Substitutions in an antibody Fv against a Hydrogenimonas STAS/SEC14 domain-containing protein

The target is a STAS/SEC14 domain-containing protein from Hydrogenimonas, possibly one domain of it: MQIKTSGVFIELTQADGEVYVEFTLVGKLTHEDYETFVPFIESAVKNLPPRSLNILVDMSRFEGWTLEAAWDDFKFGLEIRKDINKMAVVGDKKWEELFTKMAGWLISGKAKFFRSREDARSWLTGR

The starting Fv, numbered sequentially along each chain, is: VH: EVQLVESGGGLVQPGGSLRLSCAASGFDIDVYFMSWVRQAPGKGLEWVSVIFFDGDTSYADSVKGRFTISRHNSKNTLYLQMNSLRAEDTAVYYCARFYAEDEVWGQGTTVTVSS VL: DIVMTQSPSFLSASVGDRVTITCRASQGIRIYVAWYQQKPGKAPKLLIYAASDLGSGVPSRFSGSGSGTEFTLTISSLQPEDFATYYCQQFYSLPYSTFGQGTKLEIK

All structures and binding effects here are computed, and none has been measured.

What does heavy Val31Met + light Tyr49Asp do to the starting design, our first reference? It ranks lower. In the reference, heavy Val31 in CDR-H1 rests on target Leu98, while the framework residue light Tyr49 covers target Leu78 and hydrogen-bonds to target Arg81. The variant has no reliable pose, so the cause is uncertain.

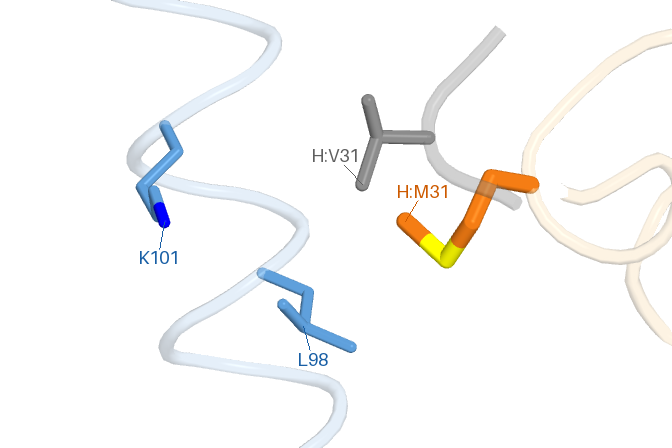
Heavy Val31Met near target Leu98 and Lys101, with the old side chain gray, the new one orange and target residues blue. Throughout, dashed lines are the polar contacts of just the one model drawn; only those that persist from model to model count as bonds in the text.

How does heavy Phe33Glu + light Phe91Trp fare? It is a much poorer predicted binder and cannot be placed with confidence. Both phenylalanines lie against target Trp71, with heavy Phe33 also reaching target Phe74 and light Phe91 target Leu78. This greasy patch may tolerate a charge or a larger ring poorly.

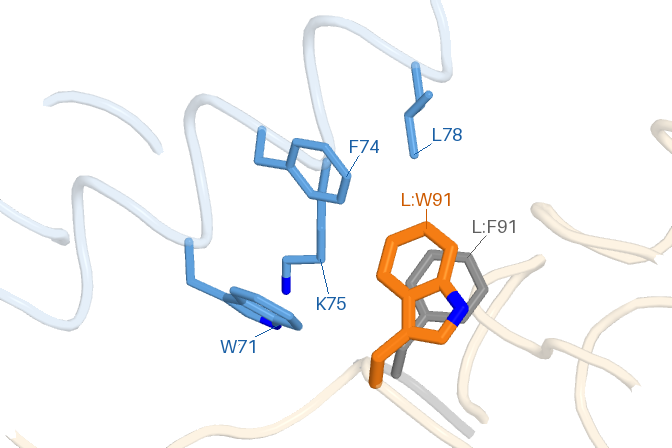
Light Phe91Trp with target Trp71, Phe74, Lys75 and Leu78.

What follows from heavy Asp54Glu + heavy Tyr99His + light Leu94Val? The modelled interaction gets stronger, and this becomes the reference. Light Val94 in CDR-L3 touches target Leu67 as well as Trp71. Heavy Glu54 and His99 graze target Gly64 and Leu106 respectively, where their predecessors made no lasting contact. Heavy Tyr32 gains target Met102, while heavy Phe52 loses target Leu67. No single substitution can take the credit.

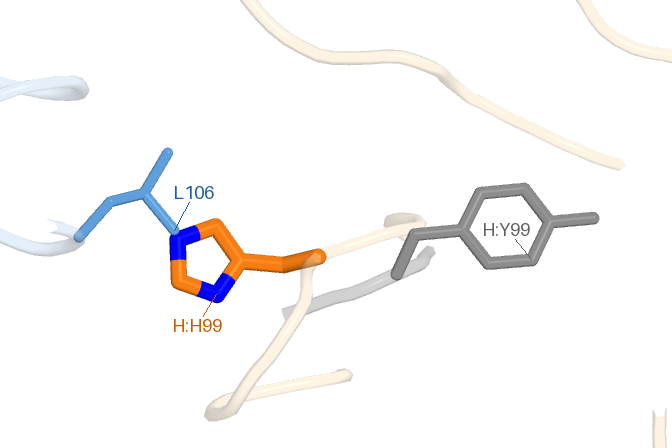
Heavy Tyr99His near target Leu106, with the old binder laid onto the new pose.

What about heavy Phe53Pro + light Val33Leu? The pair outperforms the reference in silico and is carried forward. Heavy position 53 in CDR-H2 trades target Trp65 and Trp95 for Met102, while light position 33 stays off the interface. Heavy Val31 adds packing on target Lys101 and a backbone hydrogen bond to target Trp105, and heavy Phe52 regains target Leu67, though some other packing is lost. The compact, rigid proline may let the loops settle differently.

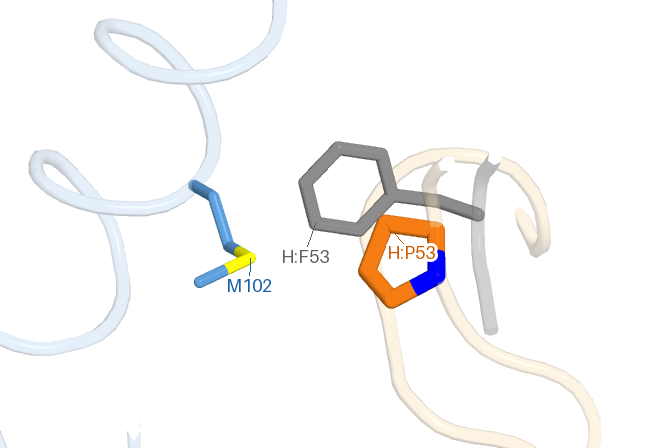
Heavy Phe53Pro beside target Met102, with the old binder laid onto the new pose.

How does heavy Val31Glu + heavy Phe52Ser compare? It ranks far lower, with no dependable pose. Heavy Phe52 spans target Leu67, Ala70 and Trp71, a nonpolar surface that serine is probably too small and polar to cover. The charge replacing heavy Val31 may also contribute.

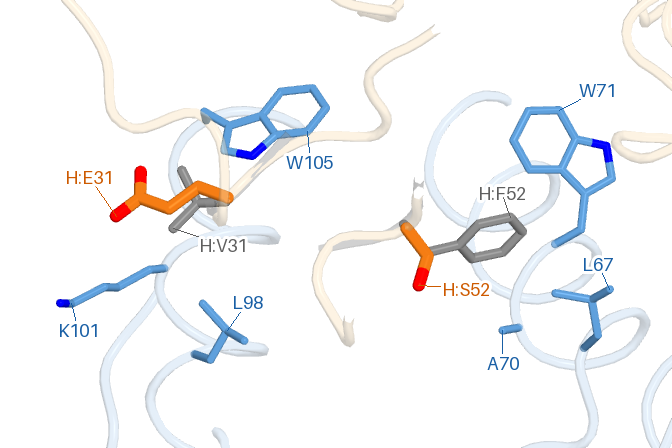
Heavy Val31Glu + heavy Phe52Ser laid onto the earlier pose, with target Leu67, Ala70, Trp71, Leu98, Lys101 and Trp105.

What is the effect of light Arg30Asn + light Tyr49Val? The variant is expected to be a much weaker binder, and its placement is unresolved. Light Arg30 in CDR-L1 forms salt bridges with target Glu42 and Glu79, which neutral asparagine cannot do. Valine also lacks the hydroxyl that tyrosine can offer target Arg81. Either loss could matter.

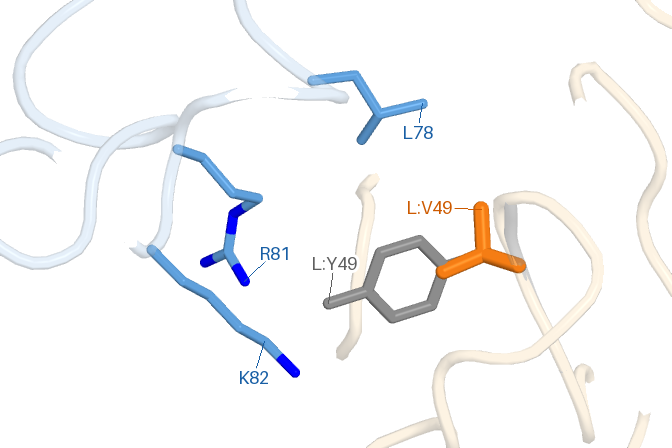
Light Tyr49Val laid onto the earlier pose, with target Leu78, Arg81 and Lys82.

Where does heavy Val31Glu + heavy Phe98Tyr + light Pro95Asn land? It underperforms badly in silico and yields no trustworthy pose. Heavy Phe98 in CDR-H3 sits against target Phe74, where an added hydroxyl may be unwelcome. Light Pro95 has no stable target contact but could shape its loop. Neither effect can be separated from that of heavy Glu31.

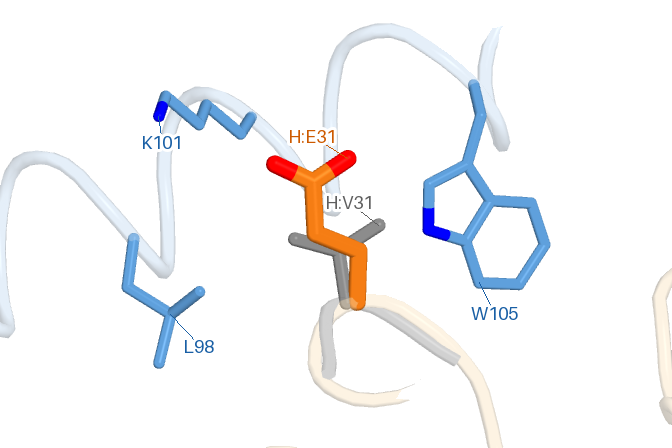
Heavy Val31Glu laid onto the earlier pose, with target Leu98, Lys101 and Trp105.

What happens with heavy Phe98Leu + light Val94Thr? The modelled interaction gets weaker. Heavy Leu98 loses the ring's contact with target Phe74. The more polar light Thr94 keeps target Trp71 but exchanges Leu67 for Glu68. Reduced hydrophobic packing is a plausible explanation.

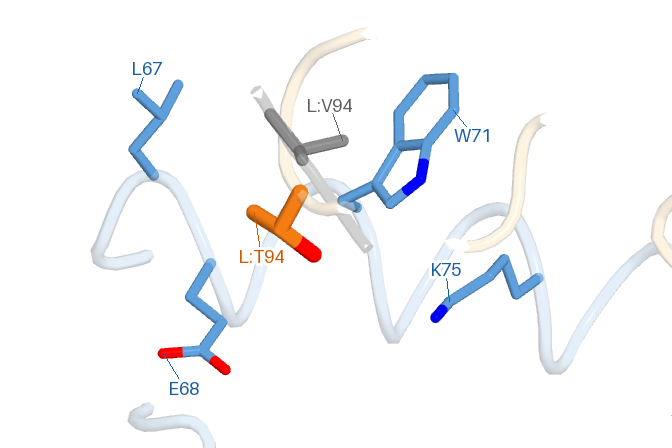
Light Val94Thr with target Leu67, Glu68, Trp71 and Lys75.

How does heavy Val31Asp + heavy Phe52Asp do? It ranks far lower, and no convincing pose emerges. Short, charged side chains replace those covering target Leu98 and the patch around target Leu67, Ala70 and Trp71. Stripping water from carboxylates against such surfaces is probably costly.

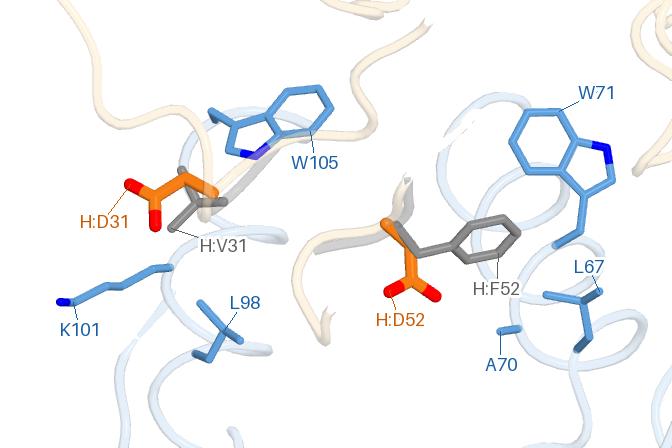
Heavy Val31Asp + heavy Phe52Asp laid onto the earlier pose, with target Leu67, Ala70, Trp71, Leu98, Lys101 and Trp105.

What comes of heavy Asp56Val + light Ile31Tyr + light Tyr32His? It is a poorer predicted binder. Heavy Val56 still touches target Leu67. Light His32 stays on target Lys75 but loses tyrosine's hydrogen bond to target Glu79, which light Tyr31 now supplies instead. With the bond merely relocated, the contacts do not clearly explain the decline.

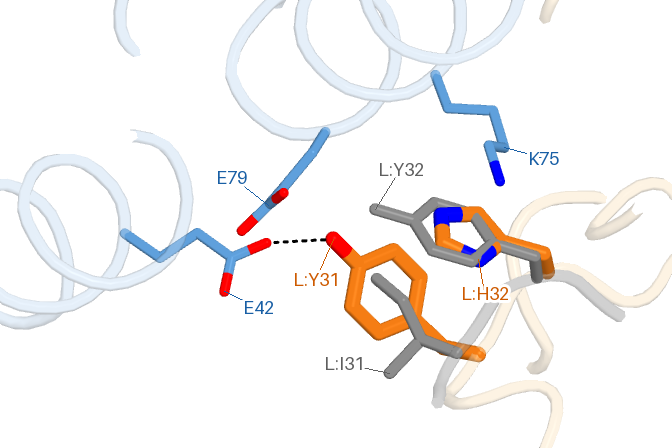
Light Ile31Tyr + light Tyr32His with target Glu42, Lys75 and Glu79.

How about heavy Glu101Leu + light Ile31Arg + light Tyr49Ile? The modelled interaction gets much weaker. Target Arg81 loses both its salt bridge from heavy Glu101 and its hydrogen bond from light Tyr49, although heavy Leu101 rests against it. Light Arg31 only brushes target Glu79, and heavy Val31 loses its hold on target Lys101 and Trp105. Nonpolar packing seems a poor replacement for the arginine's polar partners.

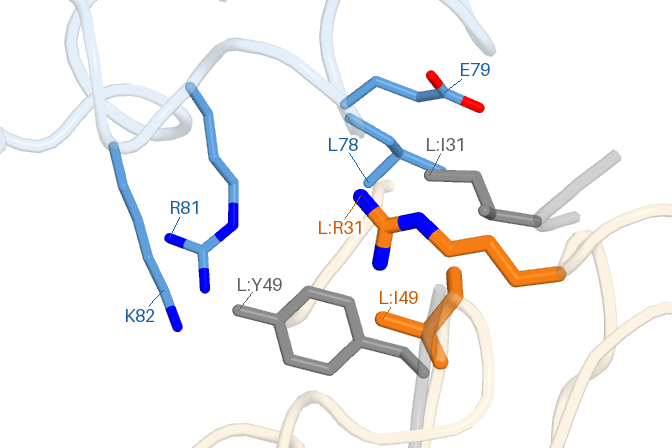
Light Tyr49Ile + light Ile31Arg with target Leu78, Glu79, Arg81 and Lys82.

What does heavy Tyr32Phe + light Asp53Gln change? The design ranks lower. Heavy Phe32 still meets target Trp105, and light position 53 in CDR-L2 only skims target Lys82 before and after. However, target Trp105 loses the backbone hydrogen bond from heavy Val31 and packing from heavy His99. These indirect losses may outweigh a new salt bridge between heavy Asp28 and target Lys101.

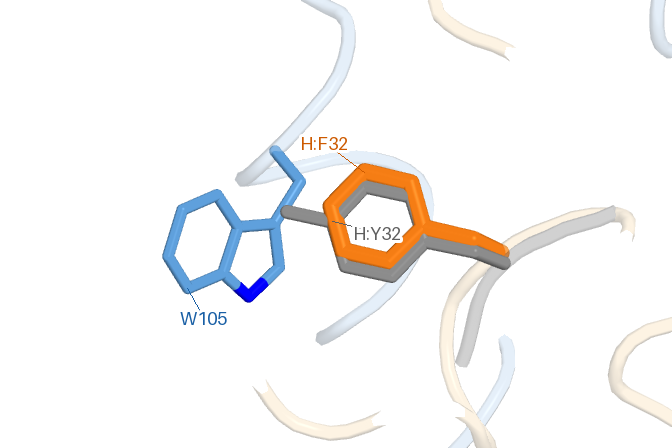
Heavy Tyr32Phe beside target Trp105.

How does heavy Tyr32Ile + light Tyr49Trp perform? It is expected to be a much weaker binder. Heavy Ile32 touches target Phe74 as well as Trp105, but the heavy Val31 backbone bond disappears again. Light Trp49 keeps target Leu78 without the hydrogen bond to Arg81, and heavy Ala100 also leaves that arginine. Packing gained elsewhere apparently does not compensate.

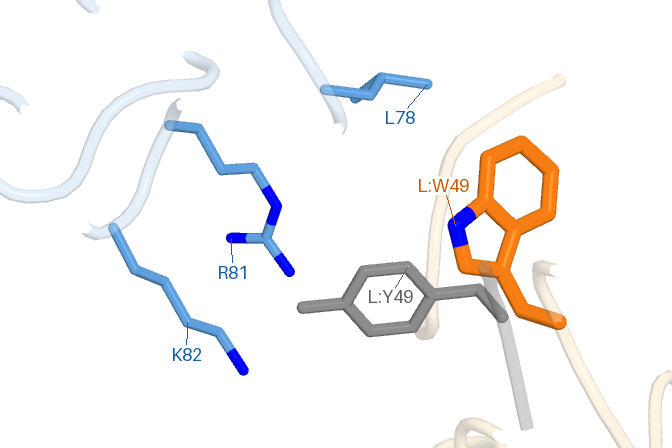
Light Tyr49Trp with target Leu78, Arg81 and Lys82.

What results from heavy Asp56Met + light Tyr92Asn? It is a better predicted binder and becomes the reference. Heavy position 56 in CDR-H2 still lies on target Leu67, now with a flexible, nonpolar side chain that should suit leucine. Light Asn92 in CDR-L3 retains the backbone hydrogen bond to target Lys75 and adds one through its side chain. Either or both could account for the gain.

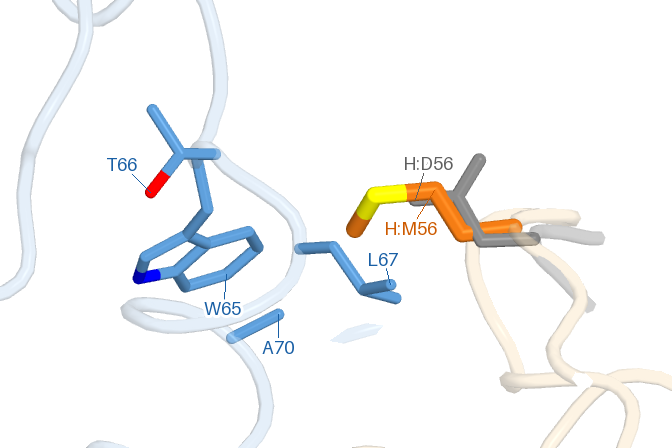
Heavy Asp56Met with target Trp65, Thr66, Leu67 and Ala70.

What do we see with heavy Met56Asp + heavy Phe98Tyr? The pair underperforms by a wide margin in silico. The restored aspartate only grazes target Trp65 and Leu67, while heavy Tyr98 leaves target Phe74 and scarcely reaches Trp71. Heavy Glu54 loses target Trp65, and the heavy Val31 backbone bond goes too. Added polarity appears to loosen the hydrophobic contacts.

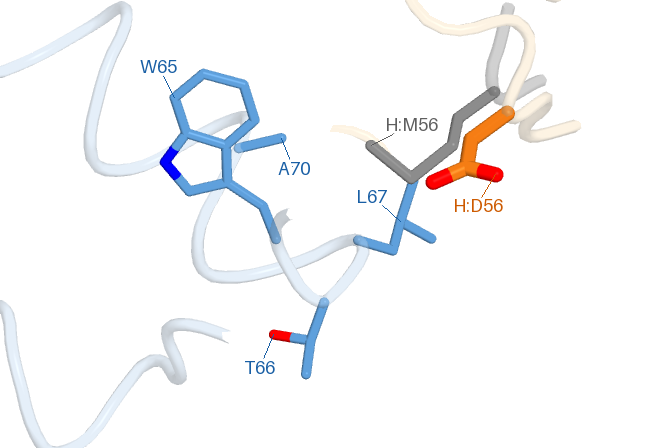
Heavy Met56Asp with target Trp65, Thr66, Leu67 and Ala70.

Where does heavy Val31Glu + heavy Met56Asp stand? It ranks far lower and has no well-defined pose. Acids replace the nonpolar side chains on target Leu98 and Leu67. Earlier references accommodate heavy Asp56, which casts some suspicion on the glutamate without isolating it.

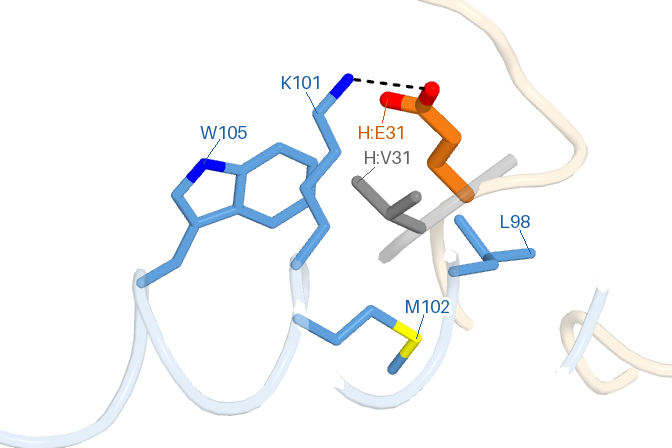
Heavy Val31Glu with target Leu98, Lys101, Met102 and Trp105.

What is the outcome of heavy Val31Glu + light Asn92Tyr + light Pro95Asn? It is expected to be a weaker binder. Heavy Glu31 keeps its packing and forms a salt bridge with target Lys101, but lacks the backbone bond to target Trp105. Light Tyr92 gives up the side-chain bond to target Lys75, and light Asn95 hardly touches target Leu67. The new salt bridge seems insufficient to offset the losses.

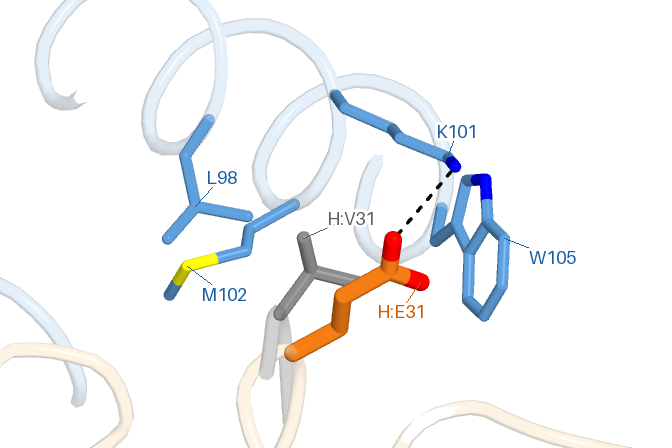
Heavy Val31Glu near target Leu98, Lys101, Met102 and Trp105.

The best design carries heavy Phe53Pro + Asp54Glu + Asp56Met + Tyr99His and light Val33Leu + Tyr92Asn + Leu94Val. It ranks far higher than the start, and its predicted interface is moderately confident.

Its sequence is: VH: EVQLVESGGGLVQPGGSLRLSCAASGFDIDVYFMSWVRQAPGKGLEWVSVIFPEGMTSYADSVKGRFTISRHNSKNTLYLQMNSLRAEDTAVYYCARFHAEDEVWGQGTTVTVSS VL: DIVMTQSPSFLSASVGDRVTITCRASQGIRIYLAWYQQKPGKAPKLLIYAASDLGSGVPSRFSGSGSGTEFTLTISSLQPEDFATYYCQQFNSVPYSTFGQGTKLEIK

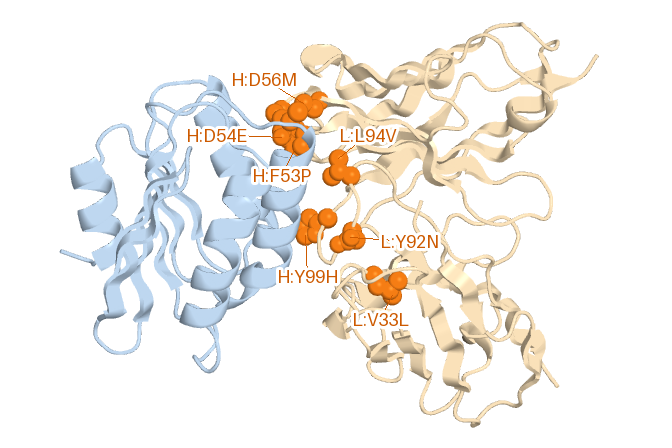
The final complex, with the target pale blue, the binder pale orange and side chains that differ from the start as orange spheres.

What does this target want from a binder? Every trial combines substitutions, so the preferences at individual positions are inferences. The predictions favor nonpolar cover for the helical surface of target Leu67, Ala70, Trp71, Phe74 and Leu78: phenylalanines at heavy 33, 52 and 98 and light 91, with heavy Met56 and light Val94 alongside. Around target Leu98, Lys101, Met102 and Trp105, they favor compact heavy Val31 and Pro53, aromatic heavy Tyr32 and His99, and an intact backbone bond from heavy Val31.

For the charged target residues, the predictions favor matched partners: light Arg30 for Glu42 and Glu79, light Tyr32 for Glu79, light Asn92 for Lys75, light Asp53 for Lys82, and heavy Glu101 with light Tyr49 for Arg81. They argue against acids at heavy 31, 33 or 52, replacing heavy Phe98 even with tyrosine, and taking away the polar partners of target Arg81.